# Nanobody variants against a Rieske domain-containing protein

The target is a Rieske domain-containing protein from Gammaproteobacteria.

Target sequence: MSHILCKTSDIEDPGSKGFELKIKRKMQSIFVVHKDREFFAYYNDCPHTGATLEWQEDQFLDLDKALIQCATHDALFIINSGECIAGPCVGEALTSLPLSVIDDTLHLDI

Starting nanobody, numbered sequentially rather than by an antibody scheme: QVQLVESGGGVVQPGRSLRLSCAASGFTSSIYLYGWYRQAPGKQRELVARINLISGSTNYADSVKGRFTISRDNSKNTMYLQMNSLKPEDTAVYYCAAVDLLSPSDAKLYWGQGTQVTVSS

The two are predicted to dock like this:
Amino acid sequence: MSHILCKTSDIEDPGSKGFELKIKRKMQSIFVVHKDREFFAYYNDCPHTGATLEWQEDQFLDLDKALIQCATHDALFIINSGECIAGPCVGEALTSLPLSVIDDTLHLDI
Amino acid sequence: QVQLVESGGGVVQPGRSLRLSCAASGFTSSIYLYGWYRQAPGKQRELVARINLISGSTNYADSVKGRFTISRDNSKNTMYLQMNSLKPEDTAVYYCAAVDLLSPSDAKLYWGQGTQVTVSS
Repeated sequence: MSHILCKTSDIEDPGSKGFELKIKRKMQSIFVVHKDREFFAYYNDCPHTGATLEWQEDQFLDLDKALIQCATHDALFIINSGECIAGPCVGEALTSLPLSVIDDTLHLDI
Repeated sequence: QVQLVESGGGVVQPGRSLRLSCAASGFTSSIYLYGWYRQAPGKQRELVARINLISGSTNYADSVKGRFTISRDNSKNTMYLQMNSLKPEDTAVYYCAAVDLLSPSDAKLYWGQGTQVTVSS
């Protein structure tokens, strides 16, 4: 099953964007990171507390846009793997989601 | 070969100070973050202090705010933790850690071997 998210141009490089989708009959919050011409998707669910990550709408990256940031406890995660690398949840990770690009359009391949 | 070597641990009385050092070597790129973590017996490793080497911003655990200060010496590739007003609750093995950015989307966390700090009368 595939969900259409947006055009690749709708997310700045580097940048991020949040989405609310109906997956398996439940509303789910996810986000996508665009960095260095690559895209990475994760559930919007911080492994420490289960809280959503963004500090403002569509803002999932730290100020240097080098790492993914959870606003609740300042945990930092590697962009390409979702592994927590700083803060209270080192050793845990975000849950990644499969993406594809077809005709400049991002698809969530669930 | 990347190495982080802590020093400066020891046994001290409550209310005294210690300064921990972490010497970094073998990094071929710029370190992005330095941090100090600690682990008391039977407890999980916890963040104590972190410094972002680009912005200079710092972050501290609530239990150490106002007592501990993280800093660095750019010329020596060395990070410090100044620990003032030490309490028995600060007793732990202290680890330095560094985050190295490997690519625009990748990074790696490195750990030191740890240094023991014991605060007791």

All structures and binding outcomes here are computed predictions, not laboratory measurements.

## Trial 1: S105E and A107L

S105E and A107L together, both in the binder's CDR3, rank far worse than the starting design, which remains the running best. The original Ser105 rests against target Phe40 and Ile79 and forms backbone hydrogen bonds with Ile79 and Asn80, while binder Ala107 only grazes target Leu67, Ile78 and Ile85. The variant cannot be placed reliably on the target. A charge beside hydrophobic residues or crowding by leucine could be responsible, but the pair does not separate them.

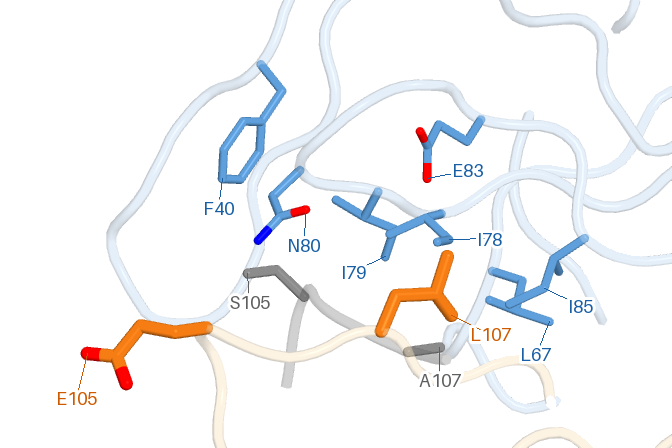
S105E and A107L overlaid on the earlier pose near target Phe40, Ile79 and Ile85, with old side chains gray, new ones orange and target residues blue. These views use one predicted model apiece and draw its polar contacts as dashes; only those that persist from model to model count as bonds in the text.

## Trial 2: V99P and A107S

Combining V99P and A107S in CDR3 has a strongly negative predicted effect. In the running best, Val99 makes a hydrophobic contact with target Ile85, which binder Ala107 also brushes. The variant has no dependable binding geometry. Proline might distort the base of the loop, or serine might suit the nonpolar surroundings poorly, but neither is tested alone.

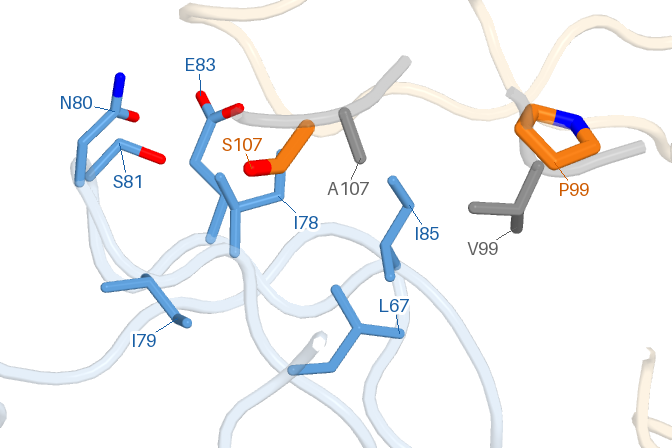
V99P and A107S overlaid on the earlier pose near target Leu67, Ile78 and Ile85.

## Trial 3: S105M

With S105M in CDR3, the design comes out behind the running best. Methionine keeps serine's contacts and backbone hydrogen bonds and extends to target Asp36 and Glu38. Elsewhere, binder Leu109 gains contact with target Val90, and binder Pro104 stops leaning on target Lys35. The added contact does not pay off, perhaps because a long nonpolar side chain intrudes on carboxylates that prefer water.

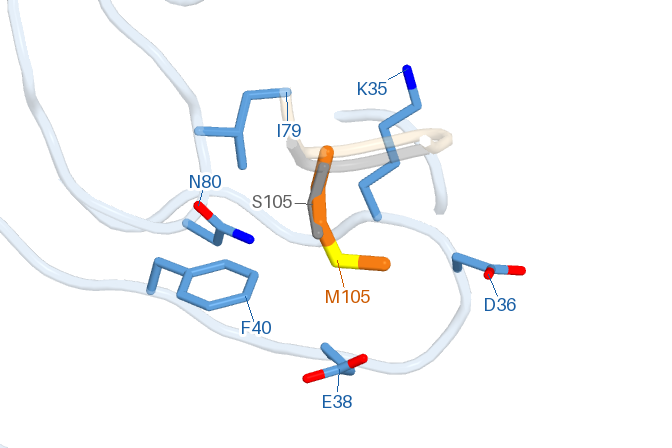
S105M beside target Asp36, Glu38, Phe40 and Ile79.

## Trial 4: Y32W

Y32W, in CDR1, makes a far poorer predicted binder. Tyr32 hydrogen-bonds to target Asp62 and Asp64 while lying against Asp64, Ala66 and Leu67. The tryptophan variant yields no trustworthy pose, so its contacts are unknown. Its larger ring system lacks the hydroxyl and probably cannot reproduce tyrosine's combination of polar and nonpolar fit.

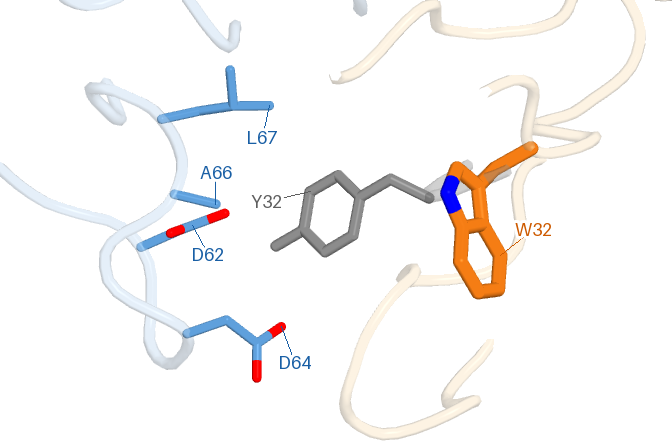
Y32W overlaid on the earlier pose near target Asp62, Asp64, Ala66 and Leu67.

## Trial 5: L33A

The CDR1 substitution L33A ranks far worse than the running best. Leu33 only skims target Leu67, Leu76 and Ala86, yet with alanine the prediction settles on no reliable complex. Such light contacts do not explain so large a loss. Leucine may instead support the shape of the surrounding binder loops.

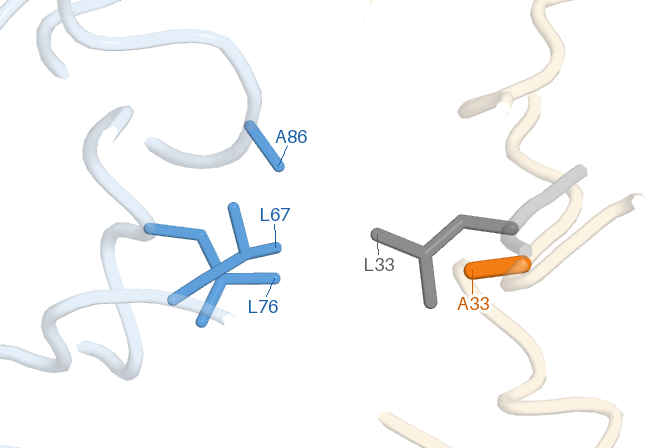
L33A with target Leu67, Leu76 and Ala86.

## Trial 6: S105I

S105I, in CDR3, comes out ahead and becomes the running best. Isoleucine keeps the contacts with target Phe40 and Ile79 and also nestles against Lys35 and Asn80. The backbone hydrogen bond to target Asn80 survives, while that to Ile79 goes.

Binder Leu109 and Pro104 change contacts just as they do with methionine, so those shifts are unlikely to explain the gain. More plausibly, a compact branched side chain fills this hydrophobic spot without pressing on target Asp36 and Glu38.

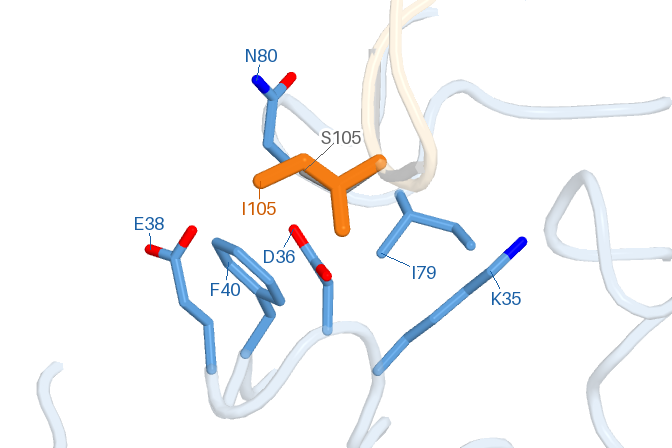
S105I among target Lys35, Phe40, Ile79 and Asn80.

## Trial 7: N59R

Adding N59R in CDR2 leaves the ranking about the same, so it is not carried forward. The hydrogen bond from Asn59 to target Asp74 gives way to close contact and a salt bridge with that residue. The charge attraction may be offset by the cost of desolvating and ordering a flexible arginine.

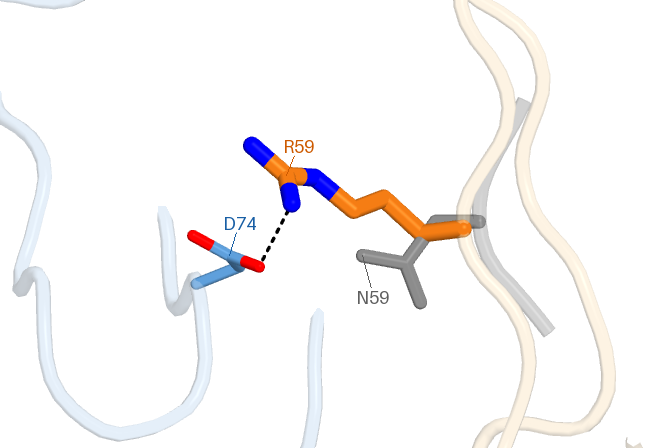
N59R next to target Asp74.

## Trial 8: N52Y

The predicted effect of N52Y, in CDR2, is roughly neutral, and Asn52 stays. Asparagine hydrogen-bonds to target Asp64, whereas tyrosine gives up that bond and lies against target Leu76. This looks like an even trade of a polar interaction for a hydrophobic one.

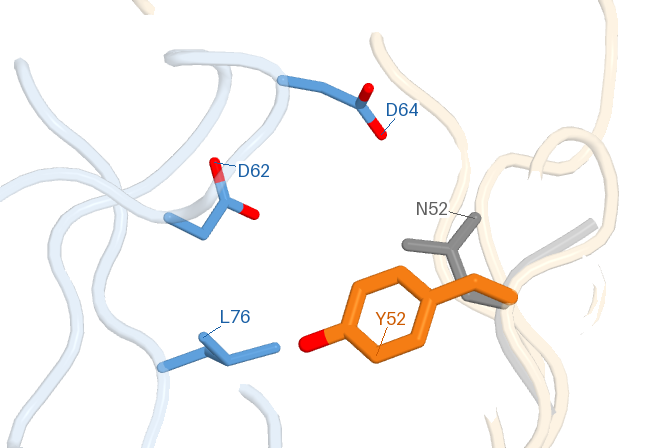
N52Y with target Asp62, Asp64 and Leu76.

## Trial 9: P104A

P104A, in CDR3, comes out about level with the running best and is not kept. Like proline, alanine touches target Asp36 and hydrogen-bonds through its backbone to target Lys35. That bond needs no particular side chain, which may be why the proline ring is dispensable.

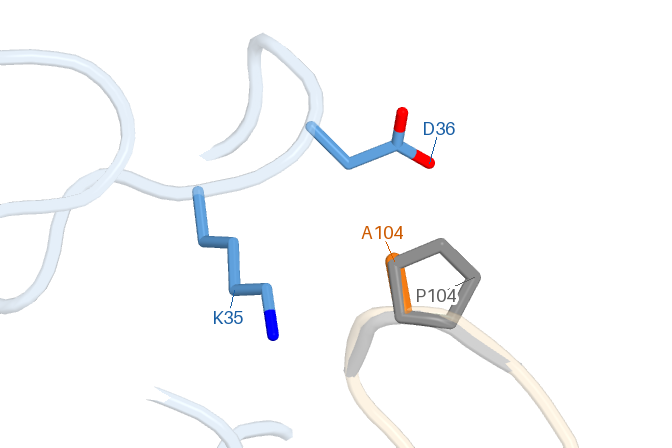
P104A beside target Lys35 and Asp36.

## Trial 10: D106F

The design with D106F in CDR3 is a poorer predicted binder than the running best. Asp106 sits against target Asn80, and phenylalanine keeps that contact while adding target Ile78. The contacts do not account for the loss, although a bulky ring could disturb the loop next to binder Ile105.

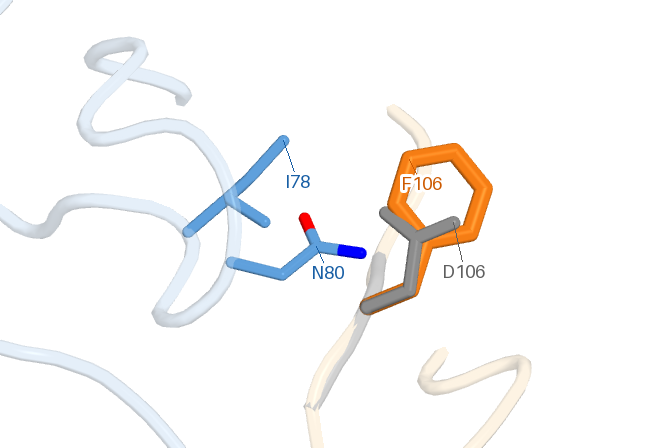
D106F near target Ile78 and Asn80.

## Trial 11: P104A and I105S

Pairing P104A with the reversion I105S puts the design far behind in the prediction. Ala104 keeps its backbone bond and adds close contact with target Lys35. Ser105 recovers the backbone bond to target Ile79 but loses isoleucine's fit against Lys35 and Asn80. Since P104A alone is neutral and S105I alone helps, losing isoleucine is the likely main cause, though the two substitutions may compound each other.

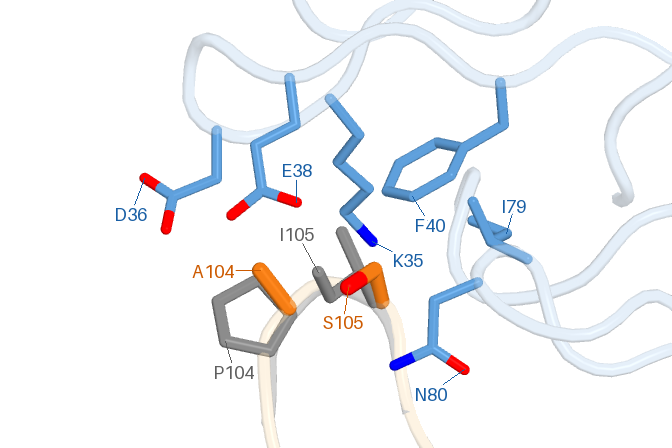
P104A and I105S with target Lys35, Asp36, Phe40, Ile79 and Asn80.

## Trial 12: R50Y and D100L

R50Y in CDR2 and D100L in CDR3 together rank better, and both join Ile105 in the running best. Arg50 hydrogen-bonds to the backbone of target Asp74 and touches Ala86. Tyr50 does both and also covers target Leu76 and Gly87, a surface that should suit an aromatic ring. Binder Leu109 loses its contact with target Val90.

Binder position 100 has no consistent target contact as either aspartate or leucine. Tyrosine is therefore the more visible explanation, but Leu100 could act through loop shape or charge, so neither can take sole credit.

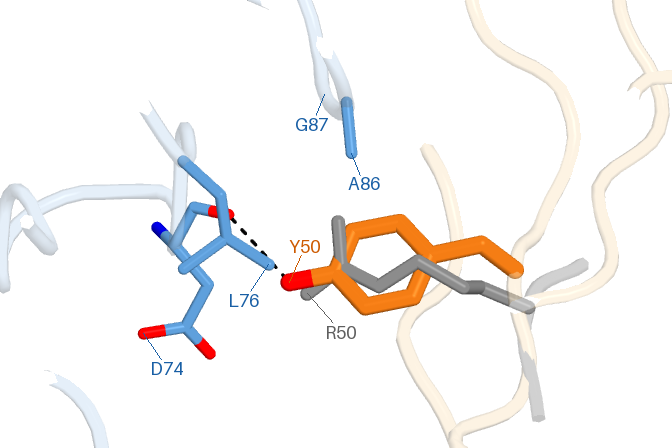
R50Y against target Asp74, Leu76, Ala86 and Gly87.

## Trial 13: P104D

P104D, in CDR3, ranks about the same as the running best, which keeps proline. Aspartate preserves the backbone bond to target Lys35 and the contact with target Asp36, although it brings like charges together. The nearby lysine may offset that repulsion, and the result again suggests that the backbone matters most here.

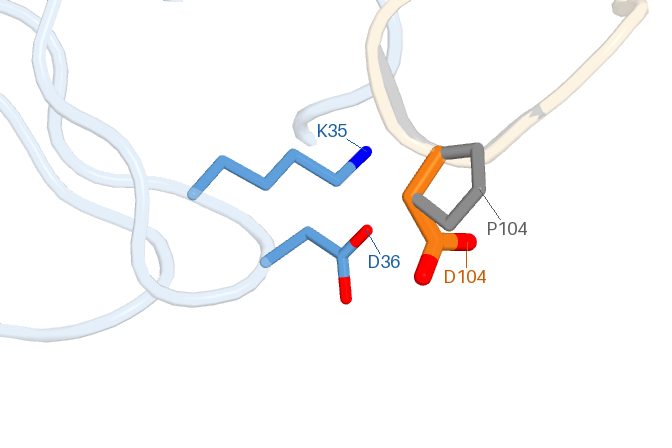
P104D beside target Lys35 and Asp36.

## Trial 14: I105F

For I105F in CDR3, the predicted effect is strongly negative. Phenylalanine retains the contacts with target Phe40, Ile79 and Asn80, including the backbone bond, but leaves Lys35 and reaches Asp36 and Glu38. Methionine meets the same acidic pair and also falls behind. The site seems to reward hydrophobic bulk only while it stops short of that charged edge.

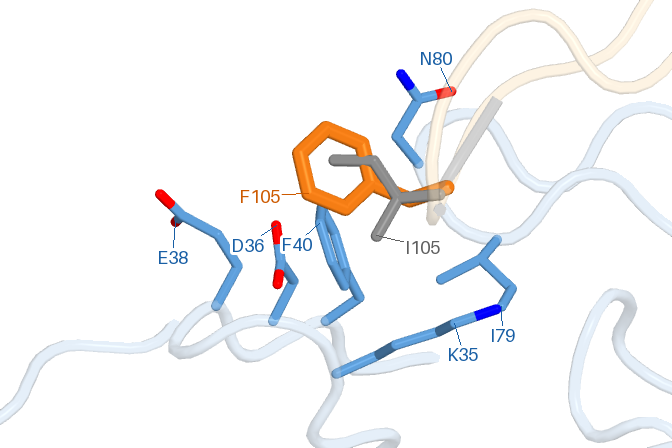
I105F among target Lys35, Asp36, Glu38 and Phe40.

## Trial 15: N52T

N52T, in CDR2, makes little difference to the ranking and is not retained. Threonine loses the hydrogen bond to target Asp64 and hardly reaches that residue. Meanwhile, binder Leu33 settles against target Ala86, and binder Asn59 moves its hydrogen bond from target Asp74 to the backbone of His73. As with N52Y, the bond to Asp64 appears replaceable.

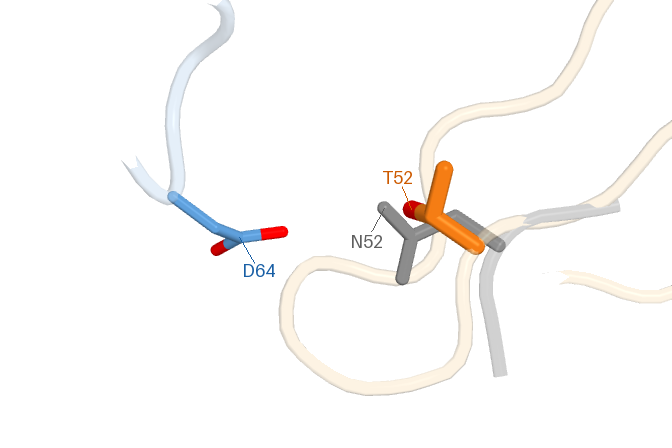
N52T near target Asp64.

## Trial 16: N52K

N52K gives a better predicted binder and becomes the running best. In place of asparagine's hydrogen bond to target Asp64, this CDR2 lysine forms a salt bridge with target Asp62. Binder Leu33 and Asn59 shift as they do with the neutral N52T, which points to the salt bridge as the useful difference. Lysine offers this acidic loop a positive charge that asparagine, tyrosine and threonine all lack.

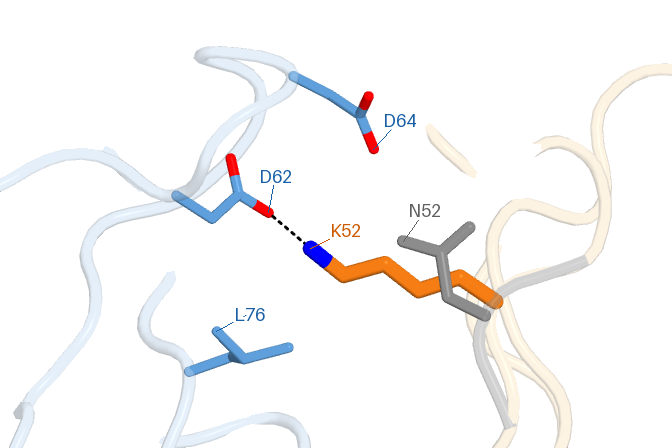
N52K with target Asp62, Asp64 and Leu76.

## The overall best design

The best design carries R50Y, N52K, D100L and S105I. It ranks far better than the start, and its interface is predicted with confidence.

Final sequence: QVQLVESGGGVVQPGRSLRLSCAASGFTSSIYLYGWYRQAPGKQRELVAYIKLISGSTNYADSVKGRFTISRDNSKNTMYLQMNSLKPEDTAVYYCAAVLLLSPIDAKLYWGQGTQVTVSS

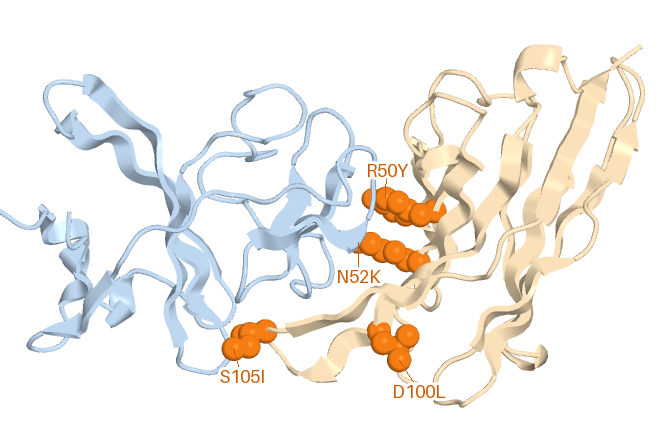
The whole final complex, with the target pale blue, the binder pale orange and side chains that differ from the start as orange spheres.

## What the predictions favor for this target

In CDR3, the predictions favor a compact, branched hydrophobic residue at binder position 105, where isoleucine fits against target Lys35, Phe40, Ile79 and Asn80. Facing the target's acidic loop, they favor Tyr32, hydrogen-bonded to Asp62 and Asp64, and a long, positively charged side chain at binder position 52. Binder Tyr50 suits the surface around target Leu76, Ala86 and Gly87, though its benefit is seen only together with Leu100.

Binder Leu33 is worth keeping despite its modest contact. The modelled interface also rests on binder Val99 and Leu109 against target Ile85, and on framework Tyr37 and Leu47 around target Gly87, none of which is tested alone. Binder positions 59 and 104 tolerate the single substitutions tried.

The predictions argue against long or aromatic side chains at binder position 105, tryptophan at 32, alanine at 33 and phenylalanine at 106, as well as the pairs S105E with A107L and V99P with A107S. On this surface, they reward a matching size and charge more than added contact alone.